# An antibody Fv against KhpA, mutation by mutation

Our target was the RNA-binding protein KhpA from Verrucomicrobiota: MQEFLEHVLPLLIDYPEDMVLTKQTSGKRTTFHLKVRQTDVGKVIGKHGQTIVAIRNLLSASAARHGEKAQLEIVE

Our starting binder was this antibody Fv, numbered sequentially along each chain: VH: QVQLVQSGAEVKKPGSSVKVSCKASGYISSASVISWVRQAPGQGLEWIGGILLVNSEPNYNAKFQGRVTITVDKSTTTAYMELSSLRSEDTAVYFCARVDYSSTIIGMDVWGQGTTVTVSS VL: DIQMTQSPSSLSASVGDRVTITCKASQSILENLAWYQQKPGKAPKFLIYAASSLYSGVPDRFSGSGSGTDFTLTISSLQPEDFATYFCQQLLGLPWTFGQGTKLEIK

Predicted structure:
């Protein structure tokens, strides 16, 4: 899960050096918190949210293979 | 708490335009979309389009492309929907609604009160 | 466009009944489905996100299930205040689309 996000998210943004990805795990649930440069927020979200929805759907599918849940939240 | 407050009811003639405002009060994430949804009398809900706040990028249902313009004033956090070349079938209640993409709770979680637009001769 | 079809279009039920409303998508939307309640003259009210997750403040008699193309909203014990029209919505693809609605009438 983390490796997927660490590979994909930098490819979407102009300033990957400013990206911070942290996680909190409680039981079988992991919540990732993403901070990016403000000018890159729109690139992560994508056109009308389509990019972030795709990322979240793939993250959830990956977690579900192992009986787990994963969430991705954007911190501003 | 976030609230969305819309402008008042409008009565319009065919061929004219209407511009409805939607002001957000309280904190709203820049990763939010303000969407517009209409409901004709006795009918269901129809998505018109929306605007992503962080970059002011609008997106439209192709059904309305060419007749609708959605804009936002970031300084007042007020979205606008302008519908032109009005016809009688555009008579509806027009709602604005927020979708917040910063969280995993994806849906229209905050709605404006609705603006009745009546198009008649 | 992704079409959303609700069944039934209307139903009548008594207080205490278990009611079930279905929503079908014309193609897989995974779990990208929301449910809304709308009372006459009011804006819709958010009930369920991600097909099965209850929005904050929604009574636990409401539940959602399904993934892919077939989804269900269930009210386990109908209350008088549940008289309303219910809509599903897909949020996977543009344009966002709603089901045509299910009007729930209380006997």
């Amino acid at each position: 899960m983390q490796e997927f996000l660490e590979h994909v998210l930098p490819l979407l943004i102009d300033y990957p050096e400013d990206m911070v990805l942290t996680k909190q795990t409680s039981g079988k649930r992991t919540t990732f918190h993403l901070k990016v440069r403000q000018t890159d927020v729109g690139k992560v979200i994508g056109k009308h949210g389509q990019t972030i929805v795709a990322i979240r759907n793939l993250l959830s599918a990956s977690a579900a293979r192992h009986g787990e849940k994963a969430q991705l939240e954007i911190v501003e | 708490q976030v609230q969305l407050v819309q402008s008042g009811a409008e009565v319009k003639k065919p061929g004219s335009s209407v511009k409805v405002s939607c002001k957000a009060s309280g904190y709203i994430s820049s990763a939010s979309v303000i969407s517009w949804v209409r409901q004709a009398p006795g009918q269901g809900l129809e998505w018109i389009g929306g605007i992503l706040l962080v970059n002011s990028e609008p997106n439209y249902n192709a059904k309305f492309q060419g007749r609708v313009t959605i804009t936002v004033d970031k300084s007042t956090t007020t979205a606008y929907m302008e519908l032109s070349s009005l016809r009688s079938e555009d008579t509806a209640v027009y709602f604005c609604a927020r979708v917040d993409y910063s969280s995993t709770i994806i849906g229209m979680d905050v709605w404006g009160q609705g603006t009745t637009v009546t198009v008649s001769s | 466009d992704i079409q959303m079809t609700q069944s039934p279009s209307s139903l009548s039920a008594s207080v205490g009944d278990r009611v079930t409303i279905t929503c079908k998508a014309s193609q897989s939307i995974l779990e990208n489905l929301a449910w809304y309640q709308q009372k006459p003259g009011k804006a819709p009210k958010f009930l369920i996100y991600a097909a099965s997750s209850l929005y904050s403040g929604v009574p636990d008699r409401f539940s959602g299930s399904g993934s892919g193309t077939d989804f269900t909203l269930t009210i386990s014990s109908l209350q008088p205040e549940d008289f309303a029209t219910y809509f599903c919505q897909q949020l996977l693809g543009l344009p966002w689309t709603f089901g045509q609605g299910t009007k729930l009438e209380i006997k």

On the target, the site ran from a helix bearing Q38, V41 and I45, through a loop carrying H48, into a helix bearing V53, R56 and N57. Alongside lay the Q71 to I74 strand, followed by E76. Every structure and effect here was computed, and none was confirmed by experiment. Each variant was compared with the baseline, the best design up to that point.

## CDR-H3 and the target strand

We began with heavy-chain T104->D, replacing a threonine that rested on target Q71. The predicted result was improved binding, and this became the baseline. The aspartate kept that contact, formed a salt bridge with target R56 and hydrogen-bonded to the target's L72 backbone. Bridging helix and strand was probably one way to steady this loop.

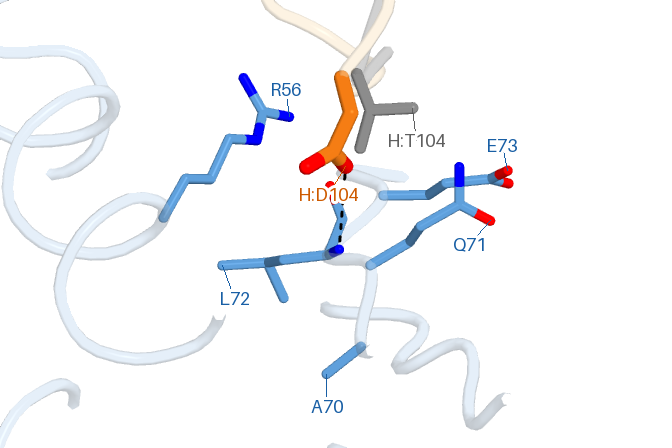
Heavy-chain T104->D near target R56, Q71 and L72, with the old side chain gray, the new one orange and target residues blue. Here and below, any dashes link polar atoms that lie close in one sampled model; the text goes by what most predictions agree on, which may be fewer bonds.

Heavy-chain S103->T changed a residue whose backbone bonded to target R56. It left the binder about equally potent in prediction and was not kept. Threonine made the same bond, as we might expect of a backbone contact.

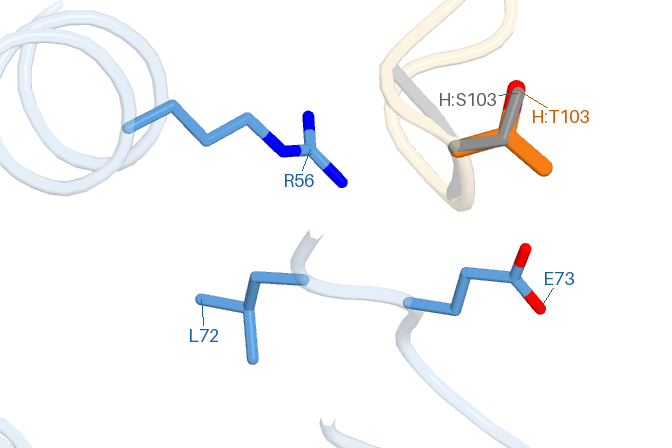
Heavy-chain S103->T near target R56, L72 and E73.

## Around target H48 and R56

Light-chain E31->K + W96->L changed two residues with no steady hold on the target in the baseline. The verdict: probable improvement, and both were carried forward. K31 still made no lasting contact, but L96 settled against target H48. Heavy-chain S35 and Y101 gained hydrogen bonds to that histidine, and light-chain N32 gained one to target N57. The smaller leucine may have let the histidine seat better, although neither mutation was tested alone.

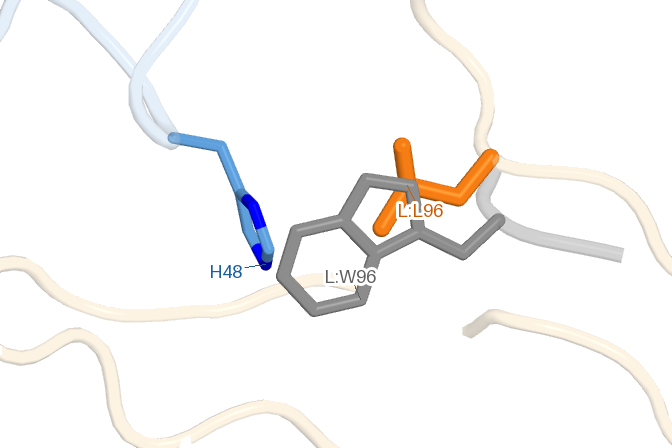
Light-chain W96->L beside target H48.

In heavy-chain V33->L + S103->F, the valine had touched target H48 and the serine's backbone had bonded to R56. The pair seemed unfavorable to modelled binding. Both contacts survived, and the phenylalanine reached target E73, but heavy-chain S29, A31 and Y101 let go of target E76, I45 and V53, respectively. Added bulk perhaps displaced the loops.

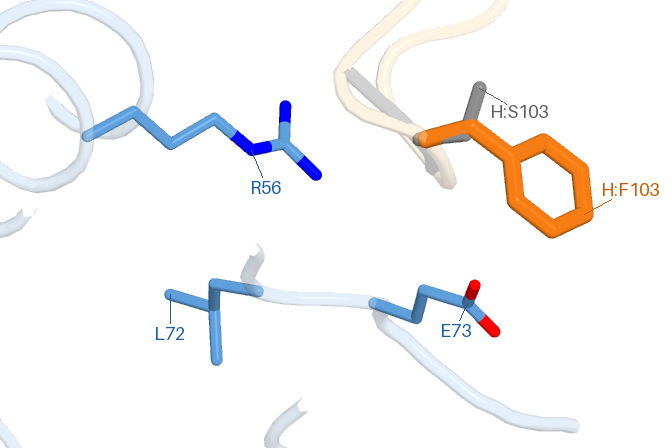
Heavy-chain S103->F near target R56 and E73.

Next came heavy-chain V33->N + V99->K + Y101->K. Both valines had touched target H48, while the tyrosine lay across I45, H48, G49, I52 and V53. Were the binder to take these on, the expected result would be a large loss of binding. The complex could not be placed reliably, so we had no new contacts to read. Putting charges into a closely packed, largely nonpolar patch was a plausible cause.

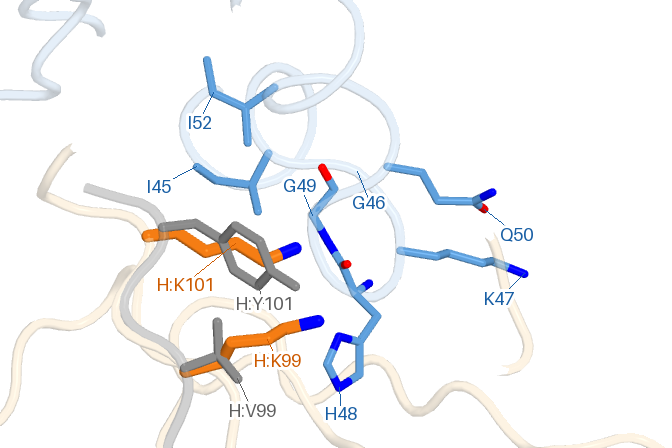
Heavy-chain V99->K + Y101->K, laid onto the earlier design's pose, near target I45, H48 and I52.

Heavy-chain V33->I + D104->G changed the valine on target H48 and the aspartate linking R56 to the strand. The binder was predicted to be far less potent. Isoleucine still met the histidine, but glycine only grazed target R56 and Q71, and heavy-chain Y27 and S29 lost their bonds to target E76. Glycine may have both emptied the site and loosened the loop.

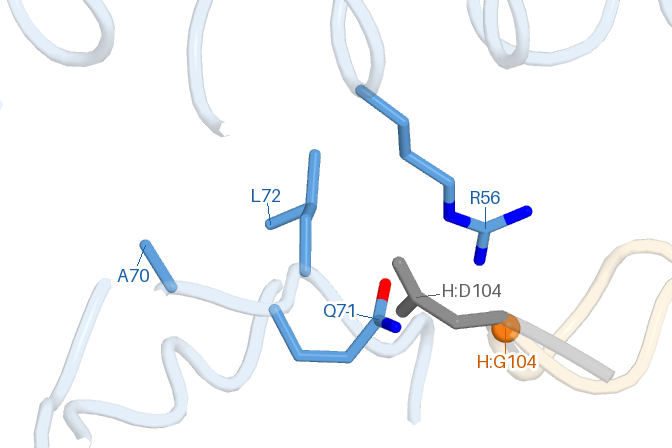
Heavy-chain D104->G near target R56, Q71 and L72.

What about heavy-chain I106->L, where the isoleucine just brushed target R56? The prediction was a probable wash, so the baseline stood. Leucine leaned on target V53, a nonpolar contact that apparently added little.

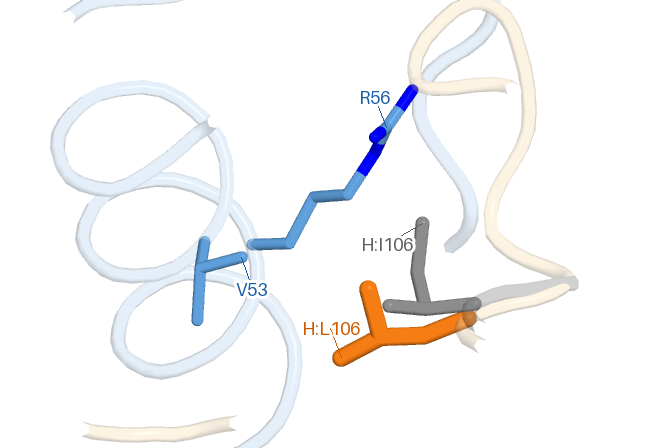
Heavy-chain I106->L beside target V53 and R56.

Heavy-chain D104->N + light-chain L30->F replaced the salt-bridge partner of target R56 and a leucine resting on N57. This appeared unfavorable to computed binding. Asparagine kept the strand contacts but offered the arginine only a neutral hydrogen bond, while phenylalanine scarcely reached target N57. Either change could have been responsible.

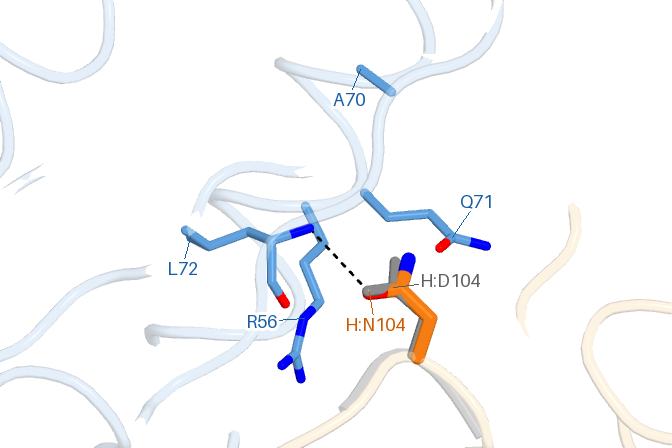
Heavy-chain D104->N near target R56, Q71 and L72.

Heavy-chain D104->Q + light-chain L92->Y + L94->S changed the same aspartate, a leucine skimming target V53 and N57, and another covering H48 and Q50. The predicted result was a loss of binding. Glutamine traded the salt bridge for a hydrogen bond, tyrosine hardly engaged, and serine gave up target Q50. Heavy-chain V33, S35 and W47 also lost target H48, suggesting a disturbed pocket.

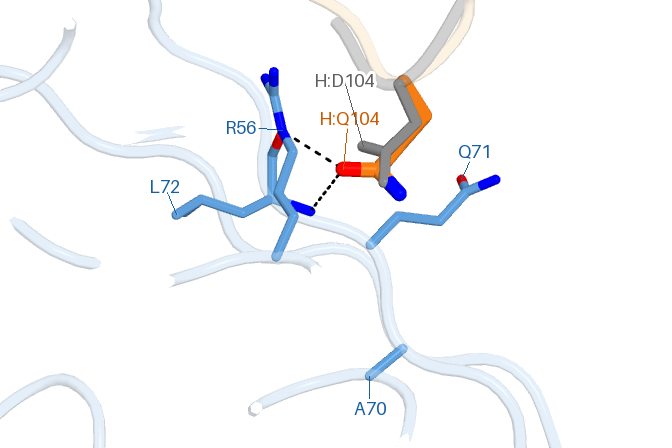
Heavy-chain D104->Q near target R56, Q71 and L72.

## CDR-H1, CDR-H2 and target E76

In heavy-chain A31->F + N59->I + light-chain G93->H, the original residues had touched target I45, K47 and, faintly, Q50. The binder came out less potent in prediction. Phenylalanine spread over target V41, I45 and I74 through E76, isoleucine added H48, and the new histidine stayed peripheral. However, heavy-chain S29 and S30 lost their hydrogen bonds to target E76, a cost the extra packing apparently did not repay.

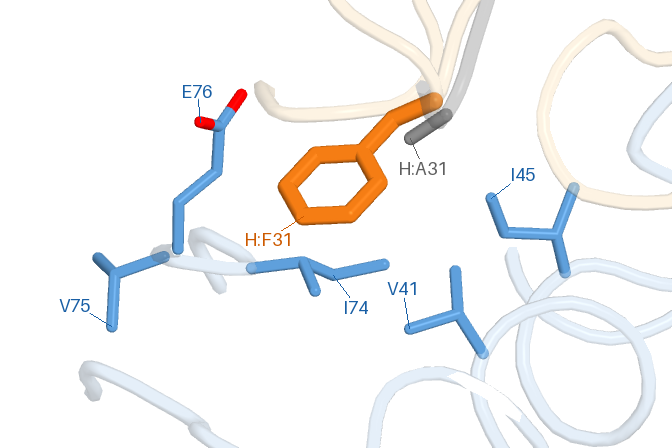
Heavy-chain A31->F among target V41, I45, I74 and E76.

Heavy-chain Y27->H + V54->H + light-chain L94->S altered a tyrosine bonded to target E76, a valine on Q38 and V41, and the leucine on H48 and Q50. The verdict: probable impairment, and a large one. Heavy-chain H54 bonded to the target's Q38 backbone, but heavy-chain H27 disengaged and the serine lost target Q50. Heavy-chain S35 and Y101 each lost a bond to target H48. Both variants carrying this serine thus disturbed the pocket, hinting that the leucine supported it.

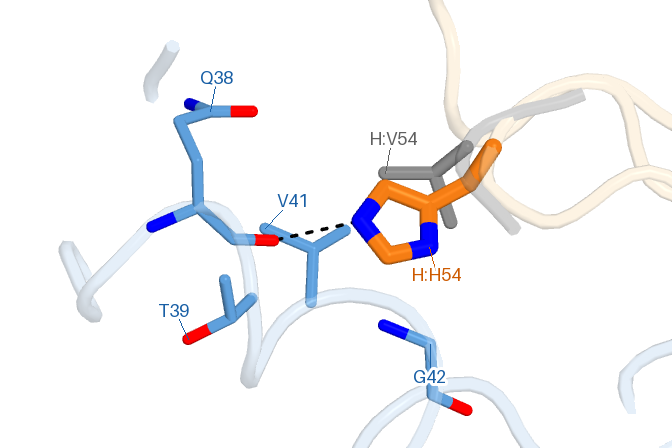
Heavy-chain V54->H near target Q38 and V41.

Heavy-chain S30->G + Y101->G + light-chain L92->I replaced a serine bonded to target E76, the tyrosine spanning I45 to V53, and a peripheral leucine. The combination seemed strongly unfavorable to modelled binding. Heavy-chain G30 made no steady contact, G101 kept only its backbone bond to target R56, and the isoleucine's backbone bonded to target Q50. Losing the ring probably left a cavity, though its share of the damage was not isolated.

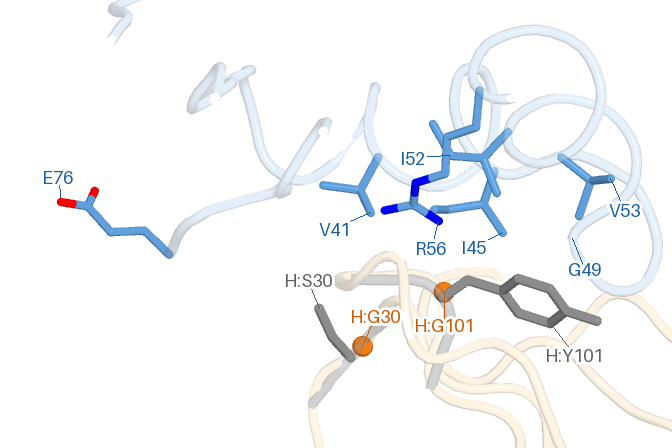
Heavy-chain S30->G + Y101->G near target I45, I52, V53 and E76.

## Back at the target strand

Heavy-chain D104->T + light-chain L96->W restored two starting residues, replacing the partners of target R56 and H48. The expected result was a large loss of binding. Threonine kept only target Q71. Tryptophan touched target H48, but heavy-chain V33, S35 and Y101 each lost a contact with it, consistent with crowding. A new backbone bond from heavy-chain A31 to target E76 did not compensate.

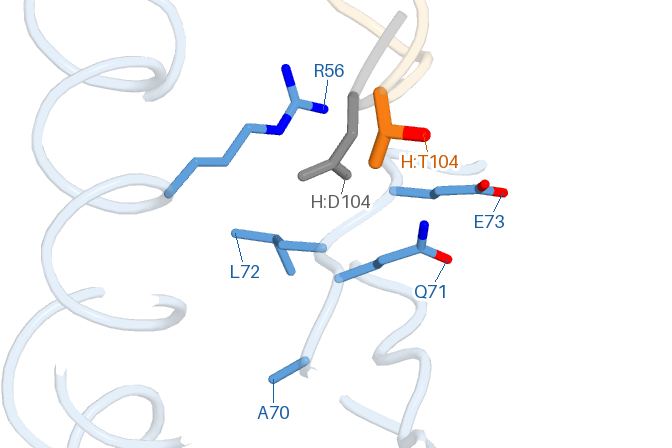
Heavy-chain D104->T near target R56, Q71 and L72.

Heavy-chain S103->K + D104->T changed neighbors that held target R56 by backbone bond and salt bridge. The binder was computed to be less potent. Lysine preserved the backbone bond, while threonine touched only target Q71, apparently offering nothing in exchange for the aspartate's interactions.

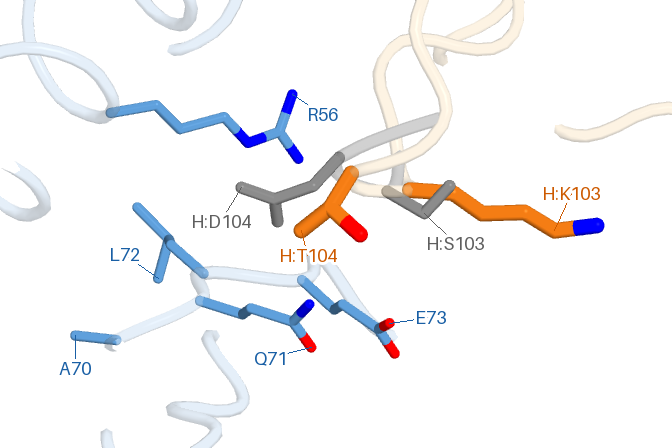
Heavy-chain S103->K + D104->T near target R56, Q71 and E73.

Heavy-chain S103->K + D104->P + I106->L changed those same neighbors and the isoleucine brushing target R56. The prediction: probable improvement, and all three entered the baseline. Lysine kept the backbone bond, proline lay against target Q71 and E73, and leucine met V53. So the salt bridge was dispensable. Proline may have stiffened the loop in a suitable shape, but we could not separate its effect from its companions'.

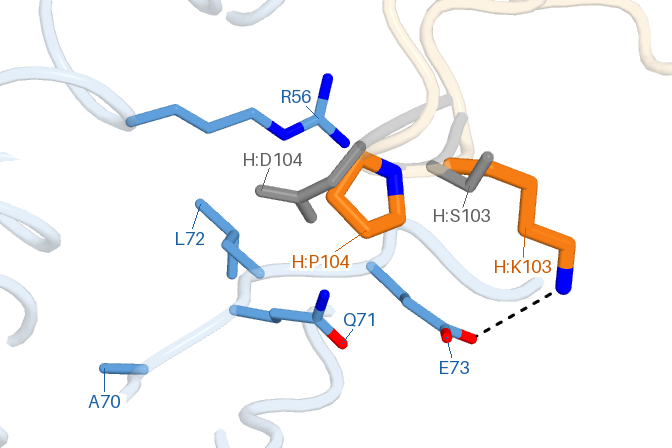
Heavy-chain S103->K + D104->P near target R56, Q71 and E73.

## Along the target helices

In heavy-chain L52->V + K103->R + light-chain L96->T, the leucines had rested on target I45 and H48, and the lysine's backbone had bonded to R56. This seemed unfavorable to predicted binding. Arginine kept that bond and heavy-chain P104 gained contact with target R56, but valine scarcely reached I45 and threonine released H48. Heavy-chain Y101 also lost a bond to the histidine. The shorter side chains probably underfilled the interface.

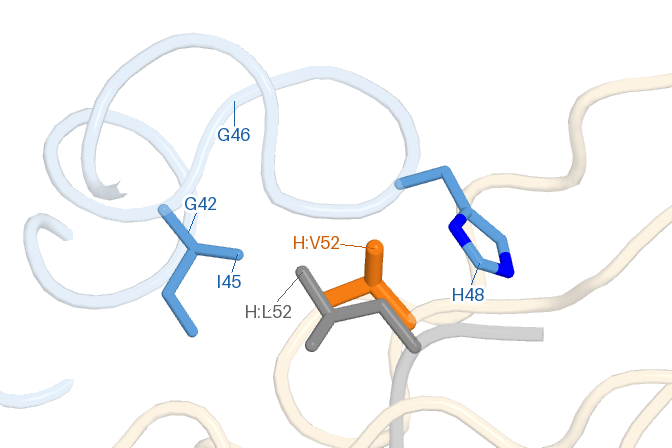
Heavy-chain L52->V near target I45, G46 and H48.

Light-chain N32->I replaced an asparagine hydrogen-bonded to target N57. The modelled result was a loss of binding. Isoleucine touched that residue but could not hydrogen-bond through its side chain, and heavy-chain P104 slipped off target E73. This spot likely preferred a polar partner.

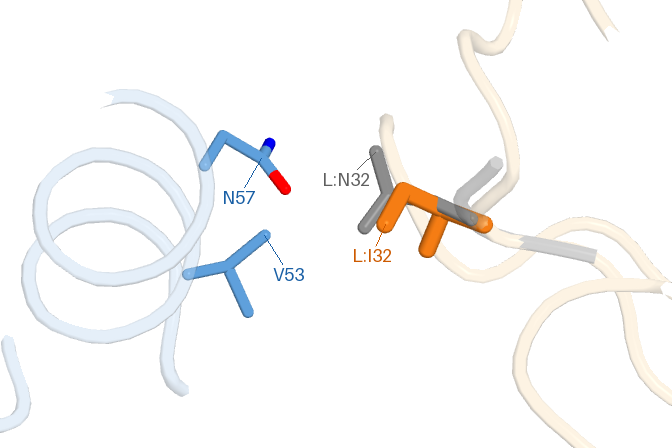
Light-chain N32->I beside target V53 and N57.

## What the target wanted

The best design carried heavy-chain S103->K + T104->P + I106->L and light-chain E31->K + W96->L. It had a confidently modelled interface and was predicted to bind far better than the start.

Its sequence was: VH: QVQLVQSGAEVKKPGSSVKVSCKASGYISSASVISWVRQAPGQGLEWIGGILLVNSEPNYNAKFQGRVTITVDKSTTTAYMELSSLRSEDTAVYFCARVDYSKPILGMDVWGQGTTVTVSS VL: DIQMTQSPSSLSASVGDRVTITCKASQSILKNLAWYQQKPGKAPKFLIYAASSLYSGVPDRFSGSGSGTDFTLTISSLQPEDFATYFCQQLLGLPLTFGQGTKLEIK

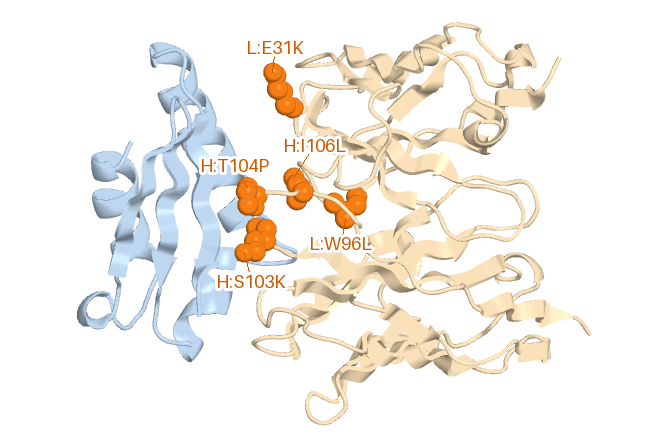
The final complex, with the target pale blue, the binder pale orange and side chains that differ from the start as orange spheres.

The predictions favored a tyrosine at heavy-chain 101, spanning the target's two helices, and a snug pocket for target H48. Heavy-chain S35 and Y101 supplied that pocket's hydrogen bonds, while heavy-chain V33 and W47 and light-chain L94 and L96 formed its walls.

At the strand, they favored keeping the CDR-H3 backbone bonds to target R56 and I74. Heavy-chain 104 did well as aspartate, and better as proline accompanied by K103 and L106. Around the rim, they favored heavy-chain serines 29 and 30 facing target E76, heavy-chain L52 reaching target I45, and polar light-chain N32 facing target N57.

With the caution that most mutations came in groups, the predictions argued against extra bulk in CDR-H1, lysines beside target H48, glycines at contact positions, and shortening the leucines that lined the site.